Tuning a nanobody against an LprI domain protein

The target is a lysozyme inhibitor LprI N-terminal domain-containing protein from Solirubrobacter.

Target sequence: MRWCALVLGLIVVGCGGPDREAFVREANTACRDRAAGQEALGALPTDELLDASTKLYEQELARLKALEPPEKDRAAHARWVRANAEVVEAWRRYAADADSRAARERVLVRFDRAAELAGELGLSQCDG

Starting nanobody, numbered sequentially along its chain: QVQLQESGGGLVQPGGSLRLSCAASGLRFSRYNFGWFRQAPGKEREFVAMIQSGGSYTDYADSVKGRFTISRDNGKNTVYLQMDSLKPEDTAVYYCAAENRFSFYYRDPDSYDSWGQGTQVTVSS

Every structure and effect described here is a computed prediction, not a measurement.

Q: Do the binder substitutions Y57R, N100Y and R101Y compromise binding relative to the starting design?

A: Yes, predicted binding falls sharply. In the binder's CDR3 loop, N100 originally touches target R104 and L108, and R101 touches target L108, F111 and G128. Binder Y57, in CDR2, only grazes target A43. The mutant cannot be placed reliably, and no single substitution can be blamed.

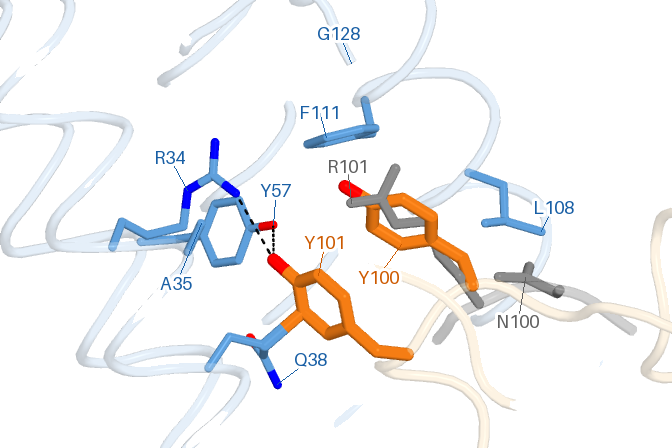
Binder R101Y and N100Y near target L108, F111 and G128, with old side chains gray, new ones orange and target residues blue. Each close-up shows one of several predicted models, with close polar atoms joined by dashes; the text goes by what most predictions agree on, which may be fewer bonds.

Q: True or false: the R28K, N100D, S103N mutant binds less tightly than the starting design.

A: True, it is predicted to bind far less tightly. Binder R28, in CDR1, originally brushes target D112, while N100 and S103 lie against target R104. No dependable pose emerges to explain the loss.

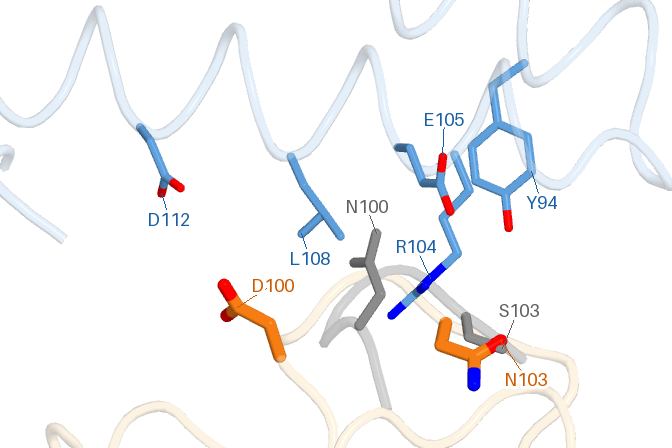
Binder N100D and S103N near target R104, E105 and L108.

Q: Is the S111D mutant a poorer binder than the starting design?

A: Yes, a far poorer one in the prediction. This CDR3 serine lightly touches target R101 and R104. An acid would seem to suit two arginines, so these contacts do not explain why the mutant finds no convincing pose.

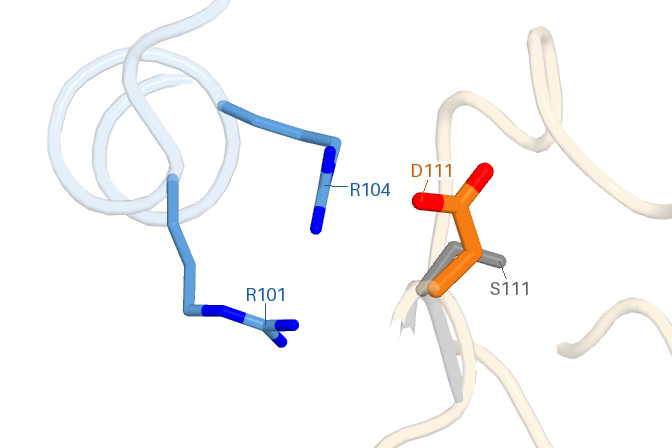
Binder S111D, laid onto the earlier design's pose, beside target R101 and R104.

Q: Should Y105R be considered a gain-of-binding mutant?

A: Yes, it gains predicted binding. The CDR3 tyrosine rests on target T46 and hydrogen bonds to target D99. Arginine trades these contacts for a salt bridge with D99, probably a better match for that acid, and binder R31 picks up target G128. This becomes the best design so far.

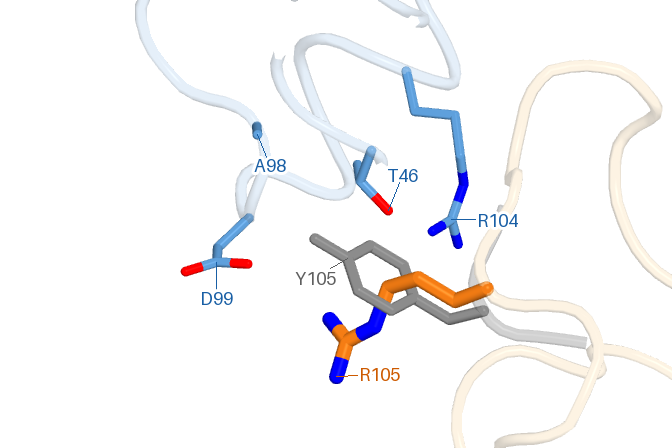
Binder Y105R near target T46 and D99.

Q: How does S103N alone affect recognition of the target?

A: Predicted recognition suffers. Serine and asparagine both lean on target R104, but binder N100 loses its packing there. Binder R31 also leaves target L108 and G128, although Y57 gains target A43. The larger side chain may unsettle its neighbours in this setting.

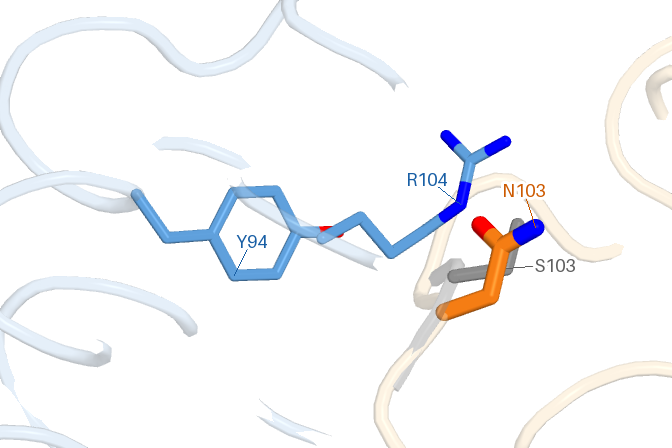
Binder S103N beside target Y94 and R104.

Q: Does F102D compromise binding relative to the best design so far?

A: Yes, modelled binding drops severely. This CDR3 phenylalanine nestles among target W91, V107, L108 and F111, and its backbone hydrogen bonds to target Y94. The mutant has no reliable pose, plausibly because a small, charged side chain cannot fill a hydrophobic pocket.

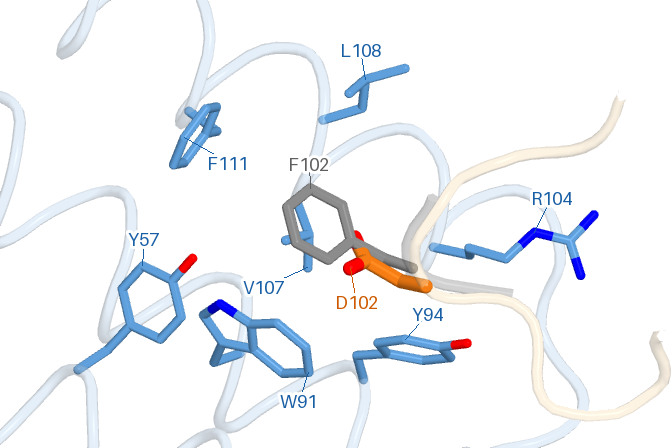
Binder F102D, laid onto the earlier design's pose, among target W91, V107, L108 and F111.

Q: True or false: the binder's R101D mutant holds the target less tightly than the best design so far.

A: True, and the predicted loss is large. The arginine lies along target L108 and hydrogen bonds to the backbone of target G128. The mutant's position is uncertain, but an acid may be unwelcome beside a leucine and the end of the target chain.

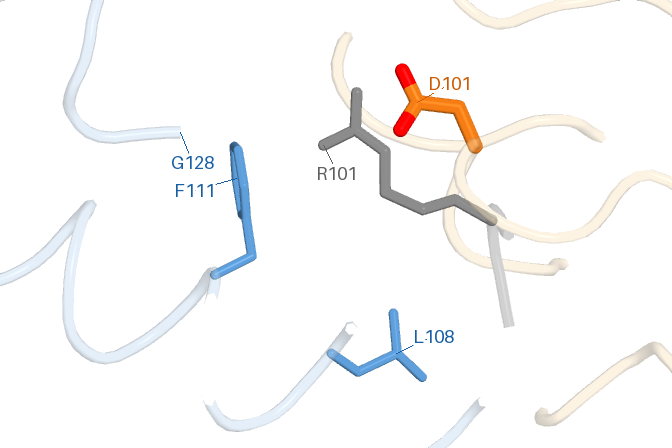
Binder R101D near target L108, F111 and G128.

Q: Is the S111E mutant a poorer binder than the best design so far?

A: Yes, it is expected to be poorer. Glutamate turns a glancing contact into a salt bridge with target R101, but binder R31 loses target L108 and F111, and N100 stops packing against target R104. The new charge pair apparently does not repay that cost.

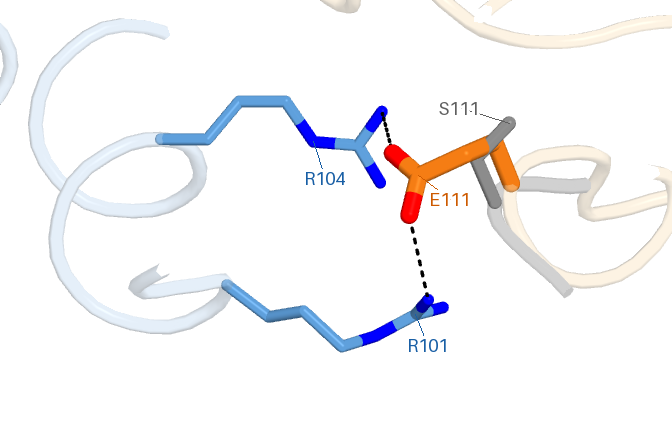
Binder S111E beside target R101 and R104.

Q: Should F104Y be considered a gain-of-binding mutant?

A: No, the computed effect is about neutral. Either ring at this CDR3 position sits against target L49, L50 and W91. Tyrosine adds a hydrogen bond to target Q38 without evident benefit, and phenylalanine stays.

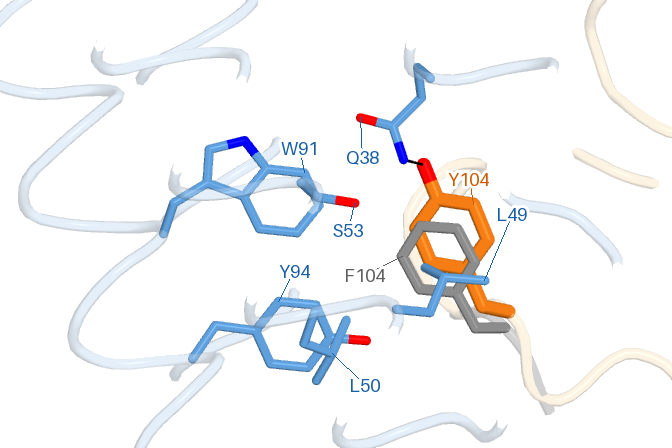
Binder F104Y among target Q38, L49, L50 and W91.

Q: What do N100D, R101Q and S103N together do to the binder's recognition of the target?

A: Predicted recognition improves. Binder D100 still packs against target R104 and L108 and adds a salt bridge to R104. Binder Q101 gives up target L108 and G128 and only skims F111, while N103 stays against target R104. Elsewhere, binder G55 gains a backbone hydrogen bond to target E39, D110 loses one to target R101, and R31 leaves target L108.

The salt bridge may help, but this mutant cannot separate the three substitutions. All join Y105R in the best design so far. Two of them fared badly alongside R28K, so context seems to matter.

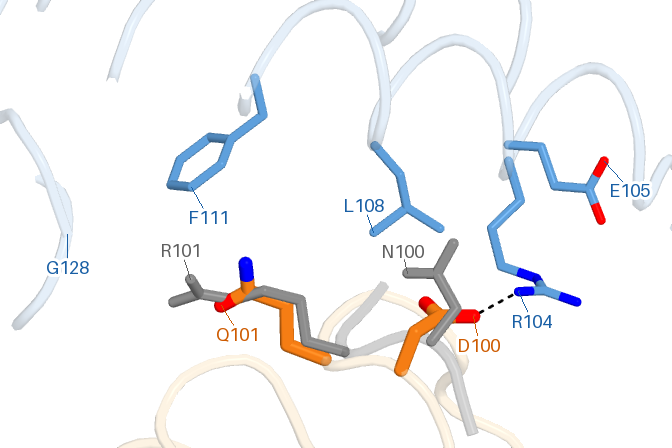
Binder N100D and R101Q near target R104, L108, F111 and G128.

Q: Does G55T compromise binding relative to the best design so far?

A: Yes, predicted binding is much weaker. This CDR2 glycine's backbone hydrogen bond to target E39 gives way to simple packing. Binder Q52 loses E39 too, and R31 loses target F111 and G128, although R105 regains a salt bridge with target D99 that had lapsed. Branched threonine may prevent a turn that glycine allows.

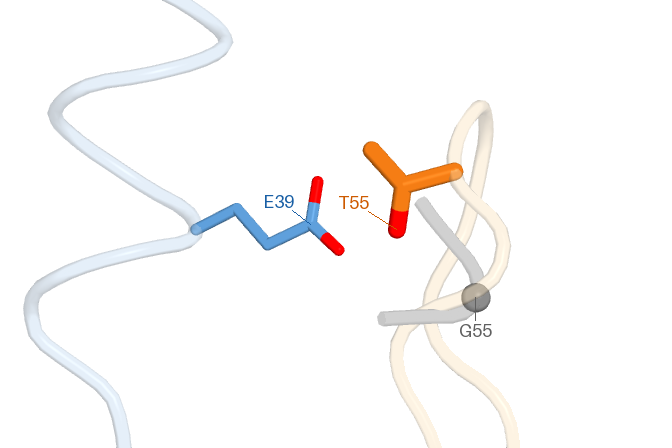
Binder G55T beside target E39.

Q: True or false: the S53D mutant binds less tightly than the best design so far.

A: True, it is modelled as binding less tightly. This CDR2 serine just reaches target E39. Aspartate puts a negative charge near that glutamate, and the two probably repel.

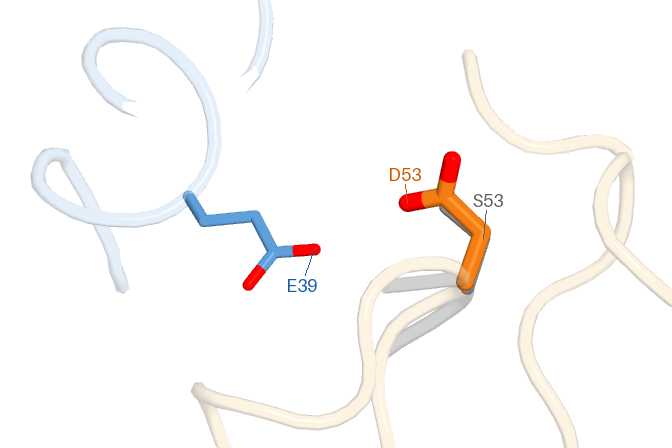
Binder S53D beside target E39.

Q: Is the Q52N, G54H, D100Y mutant a poorer binder than the best design so far?

A: Yes, it is predicted to be far poorer. Binder Q52 and the G54 backbone both engage target E39, while D100 pairs with target R104. With both patches altered and no trustworthy pose, the cause stays unresolved.

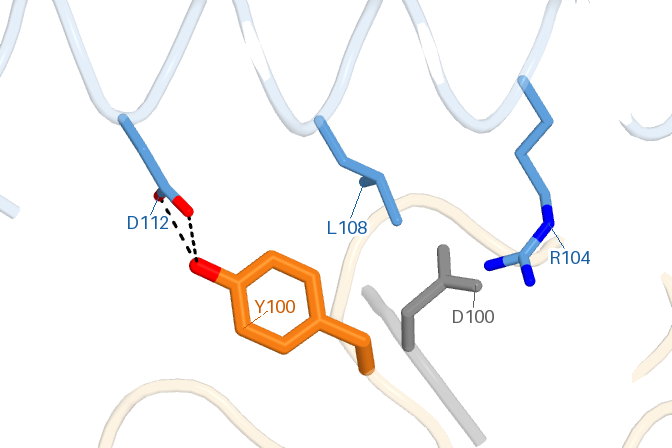
Binder D100Y near target R104, L108 and D112.

Q: Should the combination of Q52R, D100E and F104L be considered a gain-of-binding mutant?

A: No, it loses a great deal of predicted binding. The replaced residues contact three parts of the target: E39, the R104 and L108 pair, and the L49, L50 and W91 patch. The mutant cannot be confidently positioned, and any of the changes could be responsible.

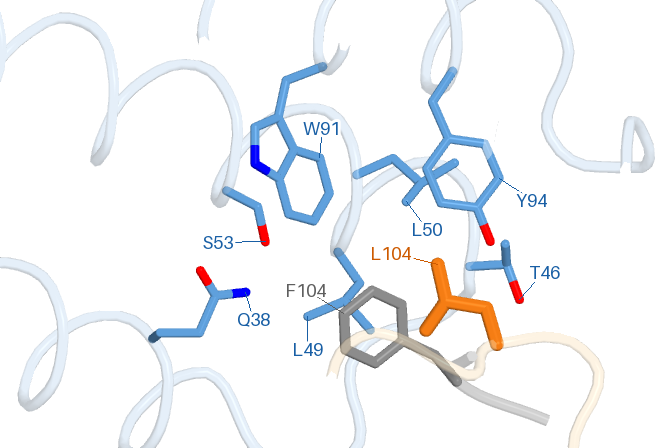
Binder F104L, one of the three substitutions, near target L49, L50 and W91.

Q: How does D113E affect recognition of the target?

A: Predicted recognition looks essentially the same. This CDR3 acid moves its salt bridge from target R101 to target R104, apparently an even trade. The binder keeps D113.

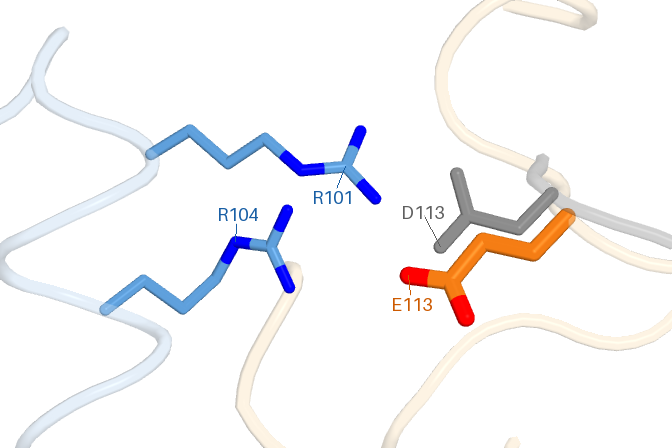
Binder D113E beside target R101 and R104.

Q: Does F104L alone compromise binding relative to the best design so far?

A: Yes, computed binding falls steeply. Leucine keeps target L49 and L50 but no longer reaches W91, and binder R31 loses target F111. Since tyrosine is tolerated here, the patch seems to need the size and flat face of an aromatic ring.

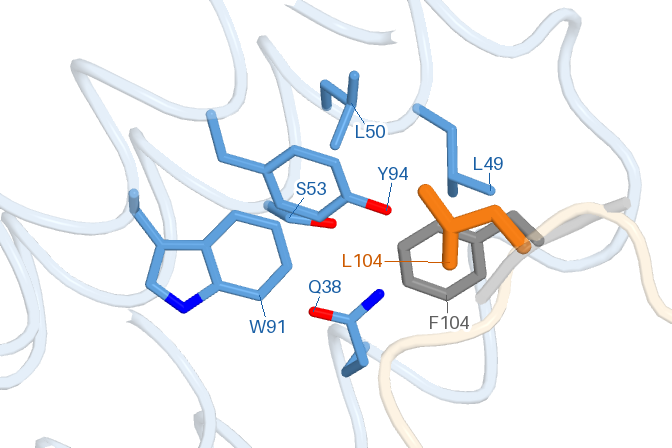
Binder F104L among target L49, L50, W91 and Y94.

Q: True or false: the D100N mutant binds less tightly than the best design so far.

A: True, predicted binding weakens. Asparagine still packs against target R104 and L108, but replaces the salt bridge with a hydrogen bond to the R104 backbone. Binder G55 loses its bond to target E39, and binder D113 ends up near the like charge of target E105. This reversal isolates position 100 and suggests that its negative charge helps here.

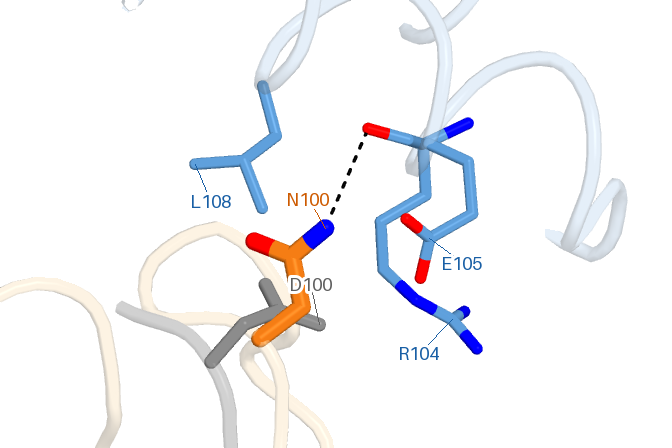
Binder D100N near target R104, E105 and L108.

The best design overall carries N100D, R101Q, S103N and Y105R. It is predicted to bind far better than the starting nanobody, with moderate confidence in the modelled interface.

Final sequence: QVQLQESGGGLVQPGGSLRLSCAASGLRFSRYNFGWFRQAPGKEREFVAMIQSGGSYTDYADSVKGRFTISRDNGKNTVYLQMDSLKPEDTAVYYCAAEDQFNFRYRDPDSYDSWGQGTQVTVSS

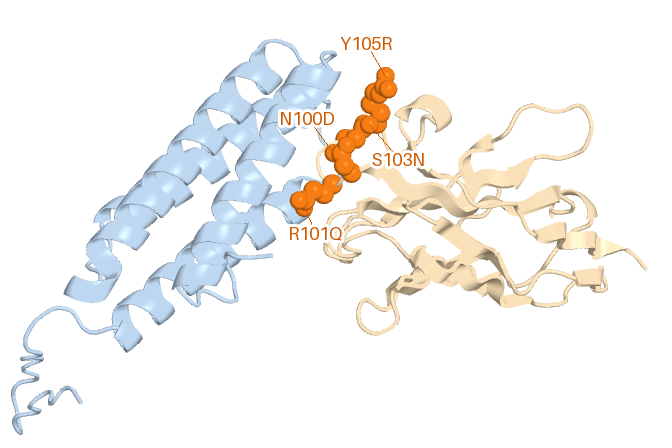
The final complex, with the target pale blue, the binder pale orange and side chains that differ from the start as orange spheres.

The predictions favor a binder with two aromatic anchors in CDR3: F102 against target W91, V107, L108 and F111, and phenylalanine or tyrosine at 104 against target L49, L50 and W91. Around them they favor matched charges, with binder D100 facing target R104 and either acid at 113 facing a target arginine. Binder R31 pairs with target D112, though it is never varied. Arginine beats tyrosine at binder position 105, but its salt bridge to target D99 is absent from the final model. In CDR2, binder Q52, G54, G55 and S56 hold target E39, largely through backbone hydrogen bonds, and glycine is favored over threonine at 55.

The predictions argue against aspartate at binder positions 53, 101 and 102, either acid at 111, and leucine at 104. They also favor judging substitutions in context: S103N loses ground alone, yet belongs to the best combination.